Researcher: The target is the Imm6 family immunity protein from Bacillus haynesii: MDNIFLDNLKDEVKVGFVLTVAERVFSVISKDDERYPEGREALNKSWLWVESYAVTGDDLYELIDDNADFTGISEFAEEEEDLNIARLWSLLVDAVAYTSWEAYKKRKSKIFTTSVRGY

The starting antibody Fv, numbered sequentially along each chain, is: VH: QVQLVQSGGGVVQPRRSLRLSCAASGFNIFIWDMHWVRQAPGKGLEWVAVIQGFEGNKYYADSVKGRFTVSRDNSKNTLYLQMNSLRAEDTSVYYCARPRPKRLETGTSGVVLKTWGQGTLVTVSS VL: QPVLTQPPSASGSPGQRVTISCSGSSSNIGSNNVNWYQQLPGTAPKLLIYSNNKRPSGVPDRFSGSKSGTSASLAISGLQSEDEAVYYCAAADSSSGYIVVFGGGTKLTVL

Predicted complex (target, then binder):
Amino acid sequence: MDNIFLDNLKDEVKVGFVLTVAERVFSVISKDDERYPEGREALNKSWLWVESYAVTGDDLYELIDDNADFTGISEFAEEEEDLNIARLWSLLVDAVAYTSWEAYKKRKSKIFTTSVRGY
Amino acid sequence: QVQLVQSGGGVVQPRRSLRLSCAASGFNIFIWDMHWVRQAPGKGLEWVAVIQGFEGNKYYADSVKGRFTVSRDNSKNTLYLQMNSLRAEDTSVYYCARPRPKRLETGTSGVVLKTWGQGTLVTVSS
Amino acid sequence: QPVLTQPPSASGSPGQRVTISCSGSSSNIGSNNVNWYQQLPGTAPKLLIYSNNKRPSGVPDRFSGSKSGTSASLAISGLQSEDEAVYYCAAADSSSGYIVVFGGGTKLTVL
């Protein structure tokens, strides 16, 4: 069995667990909240990575930070005055950031082959 | 609410040591890159160090490399700067800062320091 | 000497427009985004402009940034007395390998 496959399964299982918790947290946010669509998109794209690797870590980063198309879920956490709601947004940010890092790690390892092969 | 609250400053003699603390709330310090930036009295800002989120890789400015160590304690959600072999030119207000999220795959958009601690004065004086 | 060069001071009267320049090289501003920080007297720096021209929430639209070639500029229109501060530009620098270098700062005085 290829060690790369075992490592990938561990990472994807960890991300899947984190995203399951994030889904429970996000369910507290009303679907009528004007911020809901960006949070939903961030989670959907994160699951897309888990399921098929169809997004990159940078694609997920774009949903965290402010840009031309999105306010950015990190701004929702920082701007929110209700501390309980701010924490929910912050936990969502953490989950998407973790997924982005795992996506980067997987792509970096595959692209560079930087493990023992370089020696 | 995202906050950084600093402590640990003071007056210290040259060649002595001091540890600065930066307690984080409202986010998980393990996940985020965390920076130290300093400012000598009446002078500009100087980047000092970073500890990267997750794996915790550490990078330092040349002026402090070998003397300063950045670290974190995830159970206390606290960032540290251990300053050894202090010199008069290390006299500064030291700030901790959390950046906006960075691109990991393309690398070089730079860092945007969004959340800052209140600053801690370190005076190195005989 | 700072890698990014700013005038040490600038001034303007209330209501006027003032610009603050930041000069760098291809290893920093020429290849990387520019950010601006405002430091009011006795306080920590505050993010003012990021990604060359974007304002974080809470920063008035009378603050604007631009970048051309290896130079960047911060413009403050409708100058107010509370704008009296030191302004720093910042960027990554591939020549030194630092993830961020700062300009020397420009002290803005409101007359």

Modeller: Every structure and binding outcome here is a computed prediction, not a measurement.

Researcher: What happens with R to Y at position 103, T to N at 106 and T to N at 115, all in VH CDR3?

Modeller: The design ranks far worse than the start, which remains the incumbent. VH R103 originally forms a salt bridge with target E62 and lies against D58 and Y61, while VH T106 hydrogen-bonds to D58 and VH T115 grazes target E78. The mutant cannot be placed reliably, so lost charge pairing is only a possible cause.

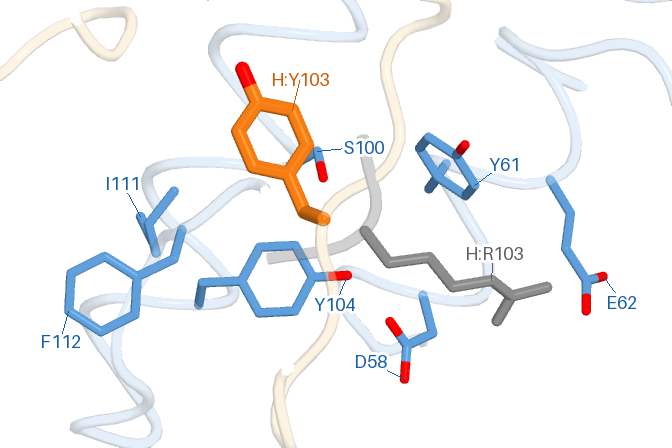
VH R to Y at position 103, with the old side chain gray, the new one orange and target residues, including D58, Y61 and E62, blue. Each close-up shows one of several predicted models, with close polar atoms joined by dashes; the description keeps to bonds found in a majority of the models.

Researcher: And N to Q at position 28 in VH CDR1, with K to R at 114 in VH CDR3?

Modeller: It is predicted to bind more weakly. Where VH N28 only brushes target D94, Q28 makes a backbone hydrogen bond. However, VH K114 pairs with both target E75 and E78, whereas R114 keeps only the E75 bridge. Lysine may fit this acidic pair better.

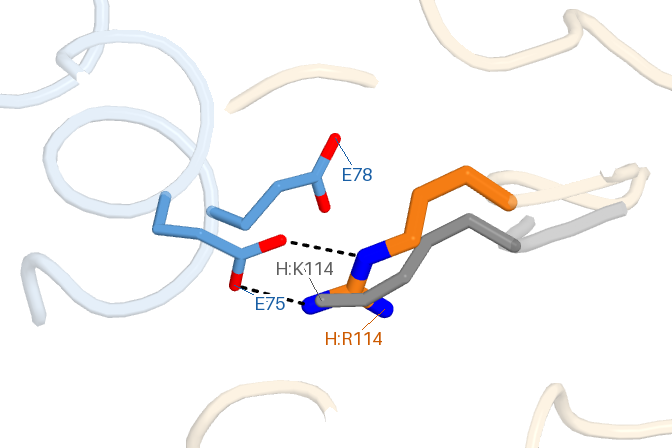
VH K to R at position 114, beside target E75 and E78.

Researcher: What about VH N to A at position 28, VH K to E at 102 in CDR3, and VL S to D at 57 in CDR2?

Modeller: The modelled interface deteriorates sharply, leaving no dependable pose. Both VH positions start with marginal contacts, while VL S57 hydrogen-bonds to target E79. Adding negative charges near an acidic surface plausibly causes repulsion.

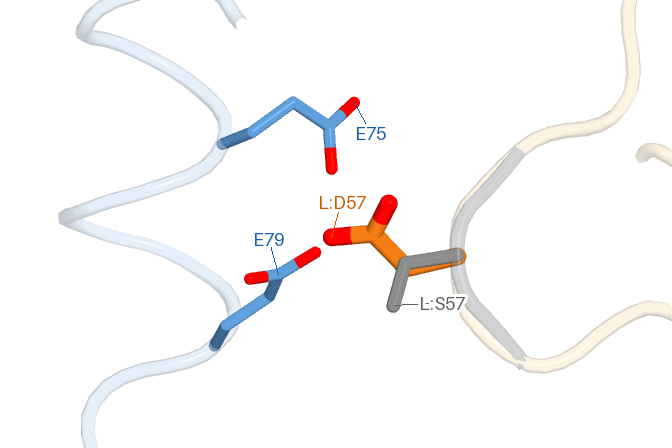
VL S to D at position 57, overlaid on the earlier pose with target E75 and E79.

Researcher: Suppose VH takes R to K at position 100 and K to R at 102.

Modeller: That ranks better and becomes the incumbent. VH R100 bridges target D65 and E75, whereas K100 bridges D65 and D66. VH 102 only skims target Y61 either way. The shorter lysine may suit the neighbouring aspartates, though neither mutation is isolated.

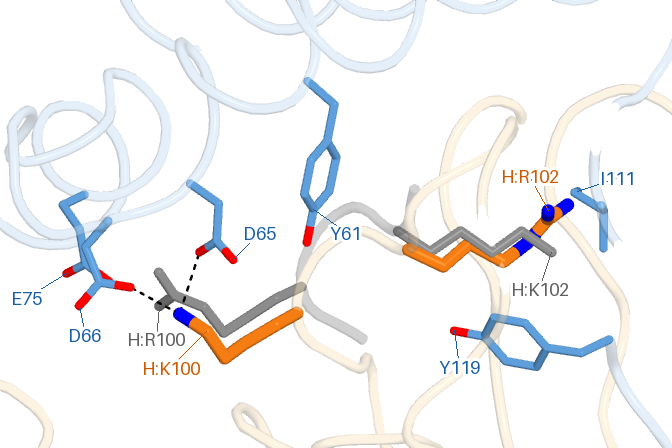
VH R to K at position 100 and K to R at 102, with target Y61, D65, D66 and E75.

Researcher: How about VH P to L at position 101, with Y to H at 50 in the VL framework?

Modeller: The modelled interface improves, and both carry forward. VH L101 keeps the backbone hydrogen bond to target Y61 and now reaches I64 and A97, nonpolar partners suited to leucine. VL 50 trades a hydrogen bond with target D66 for contact with D69 and F70. The pose shifts, bringing VL L47 against F70 and removing backbone bonds from VH 104–106 to target D58. The added packing may outweigh that loss.

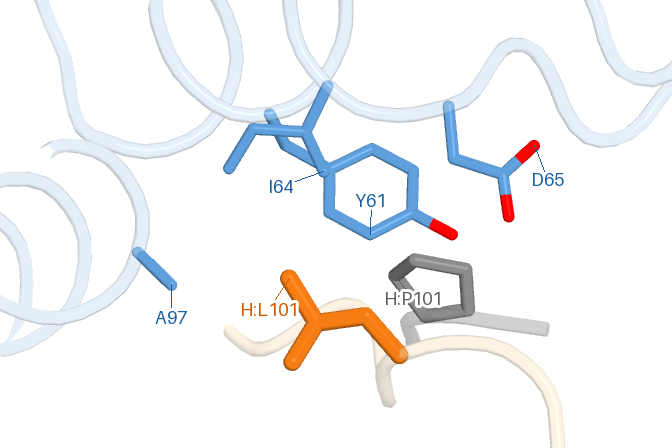
VH P to L at position 101, among target Y61, I64, D65 and A97.

Researcher: What follows from VH R to E at position 102 and VL I to D at 99 in CDR3?

Modeller: Predicted binding is much weaker. VH 102 still grazes target Y61, but VL D99 largely loses isoleucine's contact with target Y119. The binder shifts, separating VH L101 from target A97 and breaking the bridge between VH R103 and target D58. Again, extra negative charge may be unwelcome.

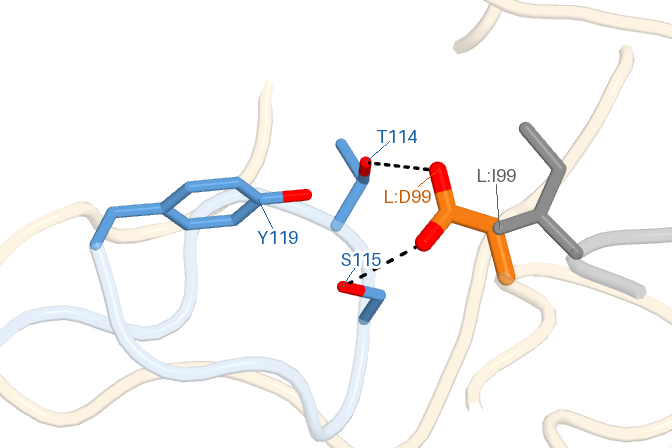
VL I to D at position 99, near target T114, S115 and Y119.

Researcher: And G to S at position 26 in VH CDR1, with L to I at 104 in VH CDR3?

Modeller: The ranking is about the same, so the incumbent stays. VH 26 bonds to target S90 through backbone, which serine preserves. VH I104 rests against target W101 and Y104 as leucine does, although the pose moves and VH E105 loses contacts with target G57 and D58.

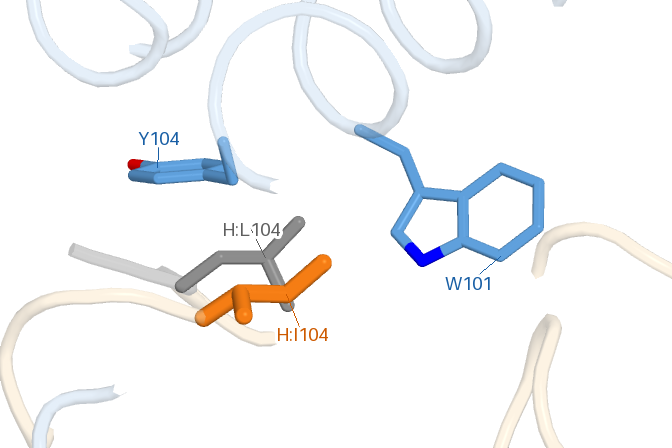
VH L to I at position 104, beside target W101 and Y104.

Researcher: What if VH has K to M at position 100 and L to F at 104?

Modeller: It ranks far worse. Uncharged VH M100 still touches target D65 but loses lysine's salt bridge there and its hydrogen bond to the N67 backbone. VH F104 retains both aromatic partners, so the missing charge is the likelier cause, although VH W32 also loses its hydrogen bond to target D94.

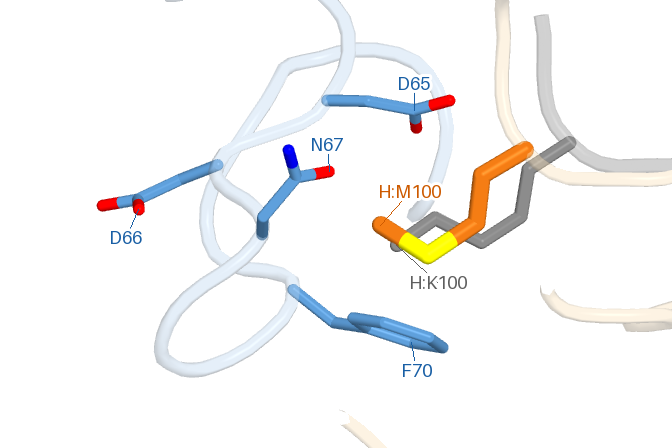
VH K to M at position 100, with target D65, D66, N67 and F70.

Researcher: Consider VH L to R at position 101, VH R to P at 103 and VL I to M at 99.

Modeller: This design is predicted to bind more weakly. VH R101 preserves leucine's contacts and adds a backbone bond to target D65. But VH P103 cannot make arginine's salt bridges to target D58 and E62, and VL M99 lets go of target Y119. Either loss could matter.

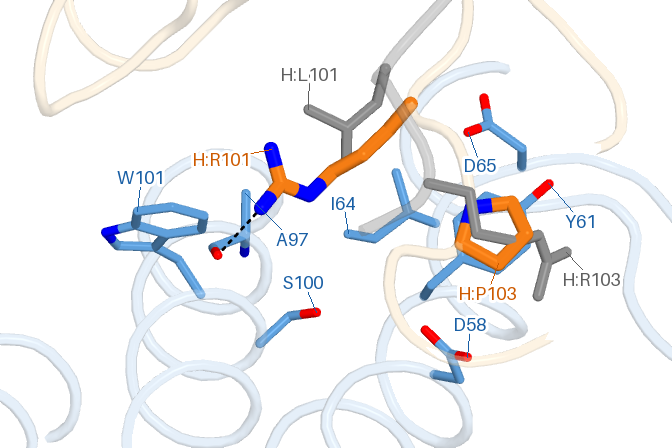
VH L to R at position 101 and R to P at 103, with target D58, Y61, I64, D65 and A97.

Researcher: How does VH R to G at position 103 fare with VL H to Y at 50?

Modeller: The modelled interface deteriorates greatly. Without a side chain, VH G103 loses both salt bridges and scarcely meets target D58 and Y61. In the shifted pose, VL Y50 leaves target D69 and F70 to hydrogen-bond with D66. The pattern suggests VH R103 is an anchor.

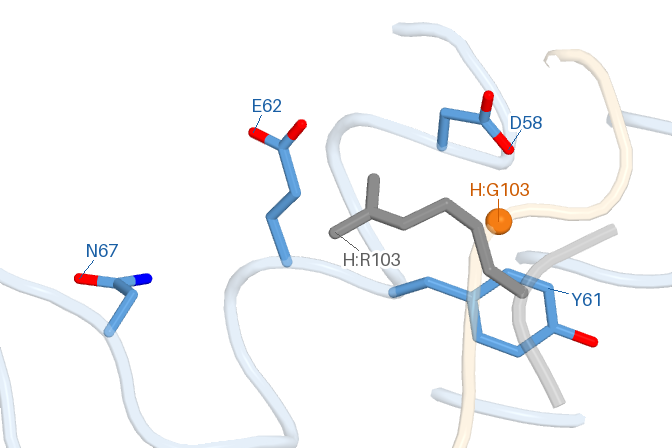
VH R to G at position 103, near target D58, Y61 and E62.

Researcher: And VL H to Y at position 50 with VH K to R at 100?

Modeller: Predicted binding is essentially unchanged, and the incumbent stays. VH R100 keeps the target D65 bridge, though not the N67 contacts. VL Y50 still meets target F70, and VL K54 gains a bond to the target A68 backbone. Tyrosine is tolerated here, which points toward VH G103 as the previous design's problem.

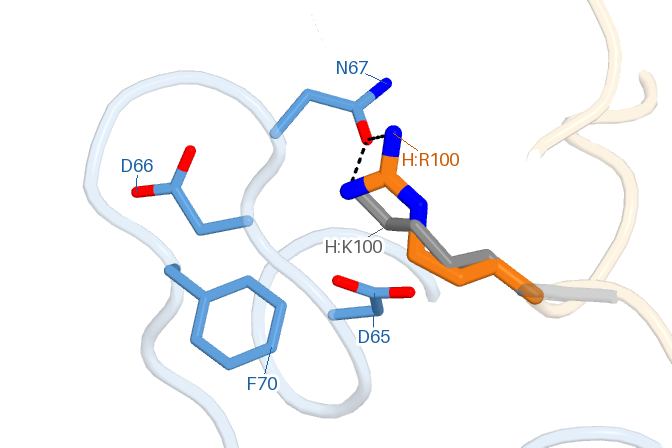
VH K to R at position 100, with target D65, D66, N67 and F70.

Researcher: What about G to T at position 26 and L to N at 101, both in VH?

Modeller: The pair ranks far worse. Its pose is too uncertain to give new contacts. Polar asparagine may poorly replace leucine against target I64 and A97, or branched threonine may disturb the backbone bond to target S90.

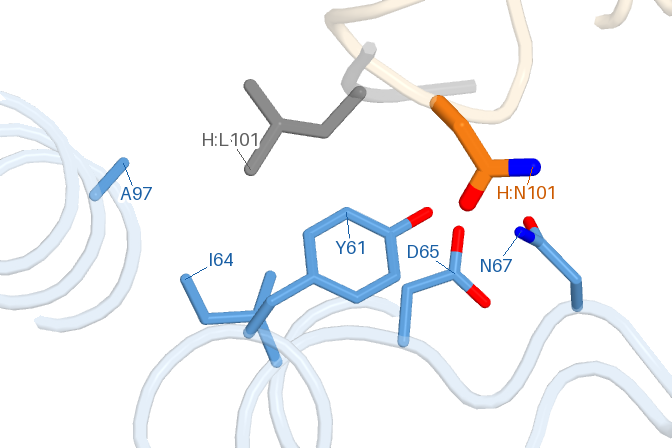
VH L to N at position 101, overlaid on the earlier pose with target Y61, I64 and A97.

Researcher: Take VH L to F at position 104, VH V to L at 112 and VL Y to G at 98, all in the CDR3 loops.

Modeller: That is predicted to bind more tightly and becomes the incumbent. VH F104 keeps target W101 and Y104 and adds S100, so its larger ring may fill this aromatic patch better. VH 112 still only brushes target F70, and VL 98 has no lasting contact either way. Some contacts elsewhere disappear, including VH K100 with target F70, and no single mutation can take the credit.

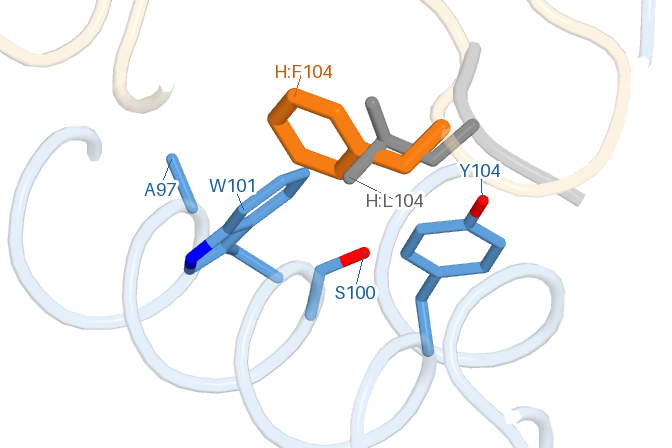
VH L to F at position 104, among target A97, S100, W101 and Y104.

Researcher: What comes of VH L to I at position 101 with VH R to F at 102?

Modeller: Much weaker binding is predicted. VH I101 touches target Y61 but loses the backbone bond to it, along with I64 and A97. VH 102 goes from grazing Y61 to lying against target R117, and the pose shifts. Isoleucine's branching near the backbone may fit poorly, or the lost positive charge may matter.

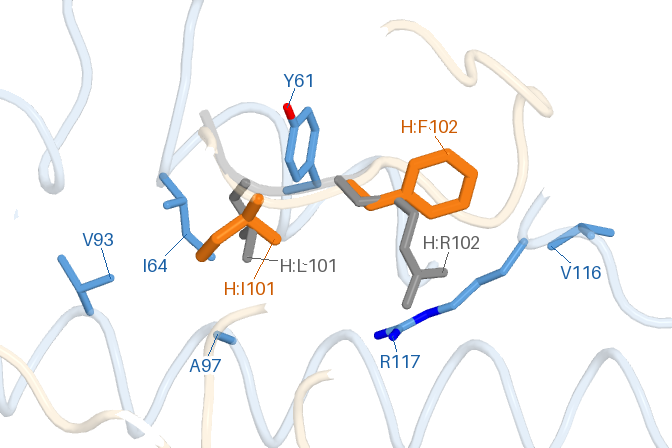
VH L to I at position 101 and R to F at 102, with target Y61, I64, A97 and R117.

Researcher: And S to T at position 109 with V to T at 111, in VH CDR3?

Modeller: It ranks about level with the incumbent, which stays. Neither position steadily contacts the target before or after, consistent with little effect.

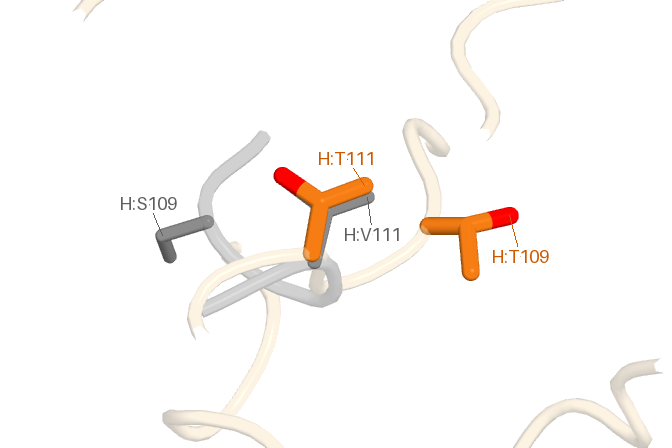
VH S to T at position 109 and V to T at 111, with the old binder overlaid on the new pose and no target residue close enough to draw.

Researcher: Which design is best overall?

Modeller: The one carrying VH K100, L101, R102, F104 and L112 with VL H50 and G98. It ranks far better than the start and has a confidently predicted interface: VH: QVQLVQSGGGVVQPRRSLRLSCAASGFNIFIWDMHWVRQAPGKGLEWVAVIQGFEGNKYYADSVKGRFTVSRDNSKNTLYLQMNSLRAEDTSVYYCARPKLRRFETGTSGVLLKTWGQGTLVTVSS VL: QPVLTQPPSASGSPGQRVTISCSGSSSNIGSNNVNWYQQLPGTAPKLLIHSNNKRPSGVPDRFSGSKSGTSASLAISGLQSEDEAVYYCAAADSSSGGIVVFGGGTKLTVL

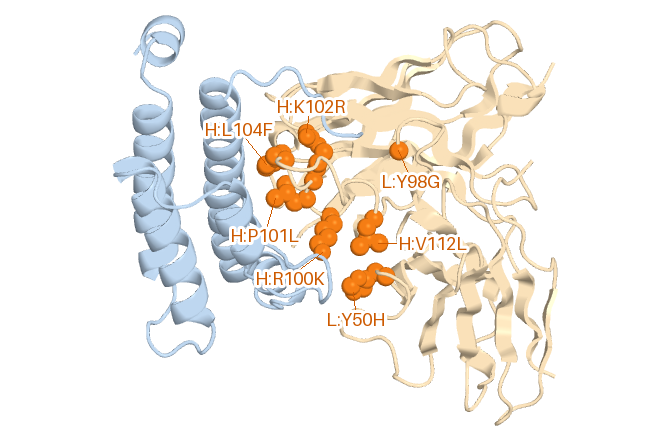
The final complex, with the target pale blue, the binder pale orange and side chains that differ from the start as orange spheres.

Researcher: What does this target want from a binder?

Modeller: The predictions favor positive side chains facing its acids: VH R103 at target D58 and E62, lysine or arginine at VH 100 for D65, VH K114 at E75 and E78, and VH R98 at E78.

They also favor well-fitted nonpolar contacts: leucine at VH 101 against target Y61, I64 and A97, and a large hydrophobic residue such as phenylalanine at VH 104 against W101 and Y104. Histidine or tyrosine at VL 50 can meet target F70. The unmutated VH W32 and F54 add aromatic contacts with target V93 and Y98, respectively.

Because the mutations come in groups, individual preferences remain inferences. Still, the predictions argue against removing positive charge at VH 100, 102 or 103, putting asparagine or isoleucine at VH 101, or introducing acids at VL 57 or 99.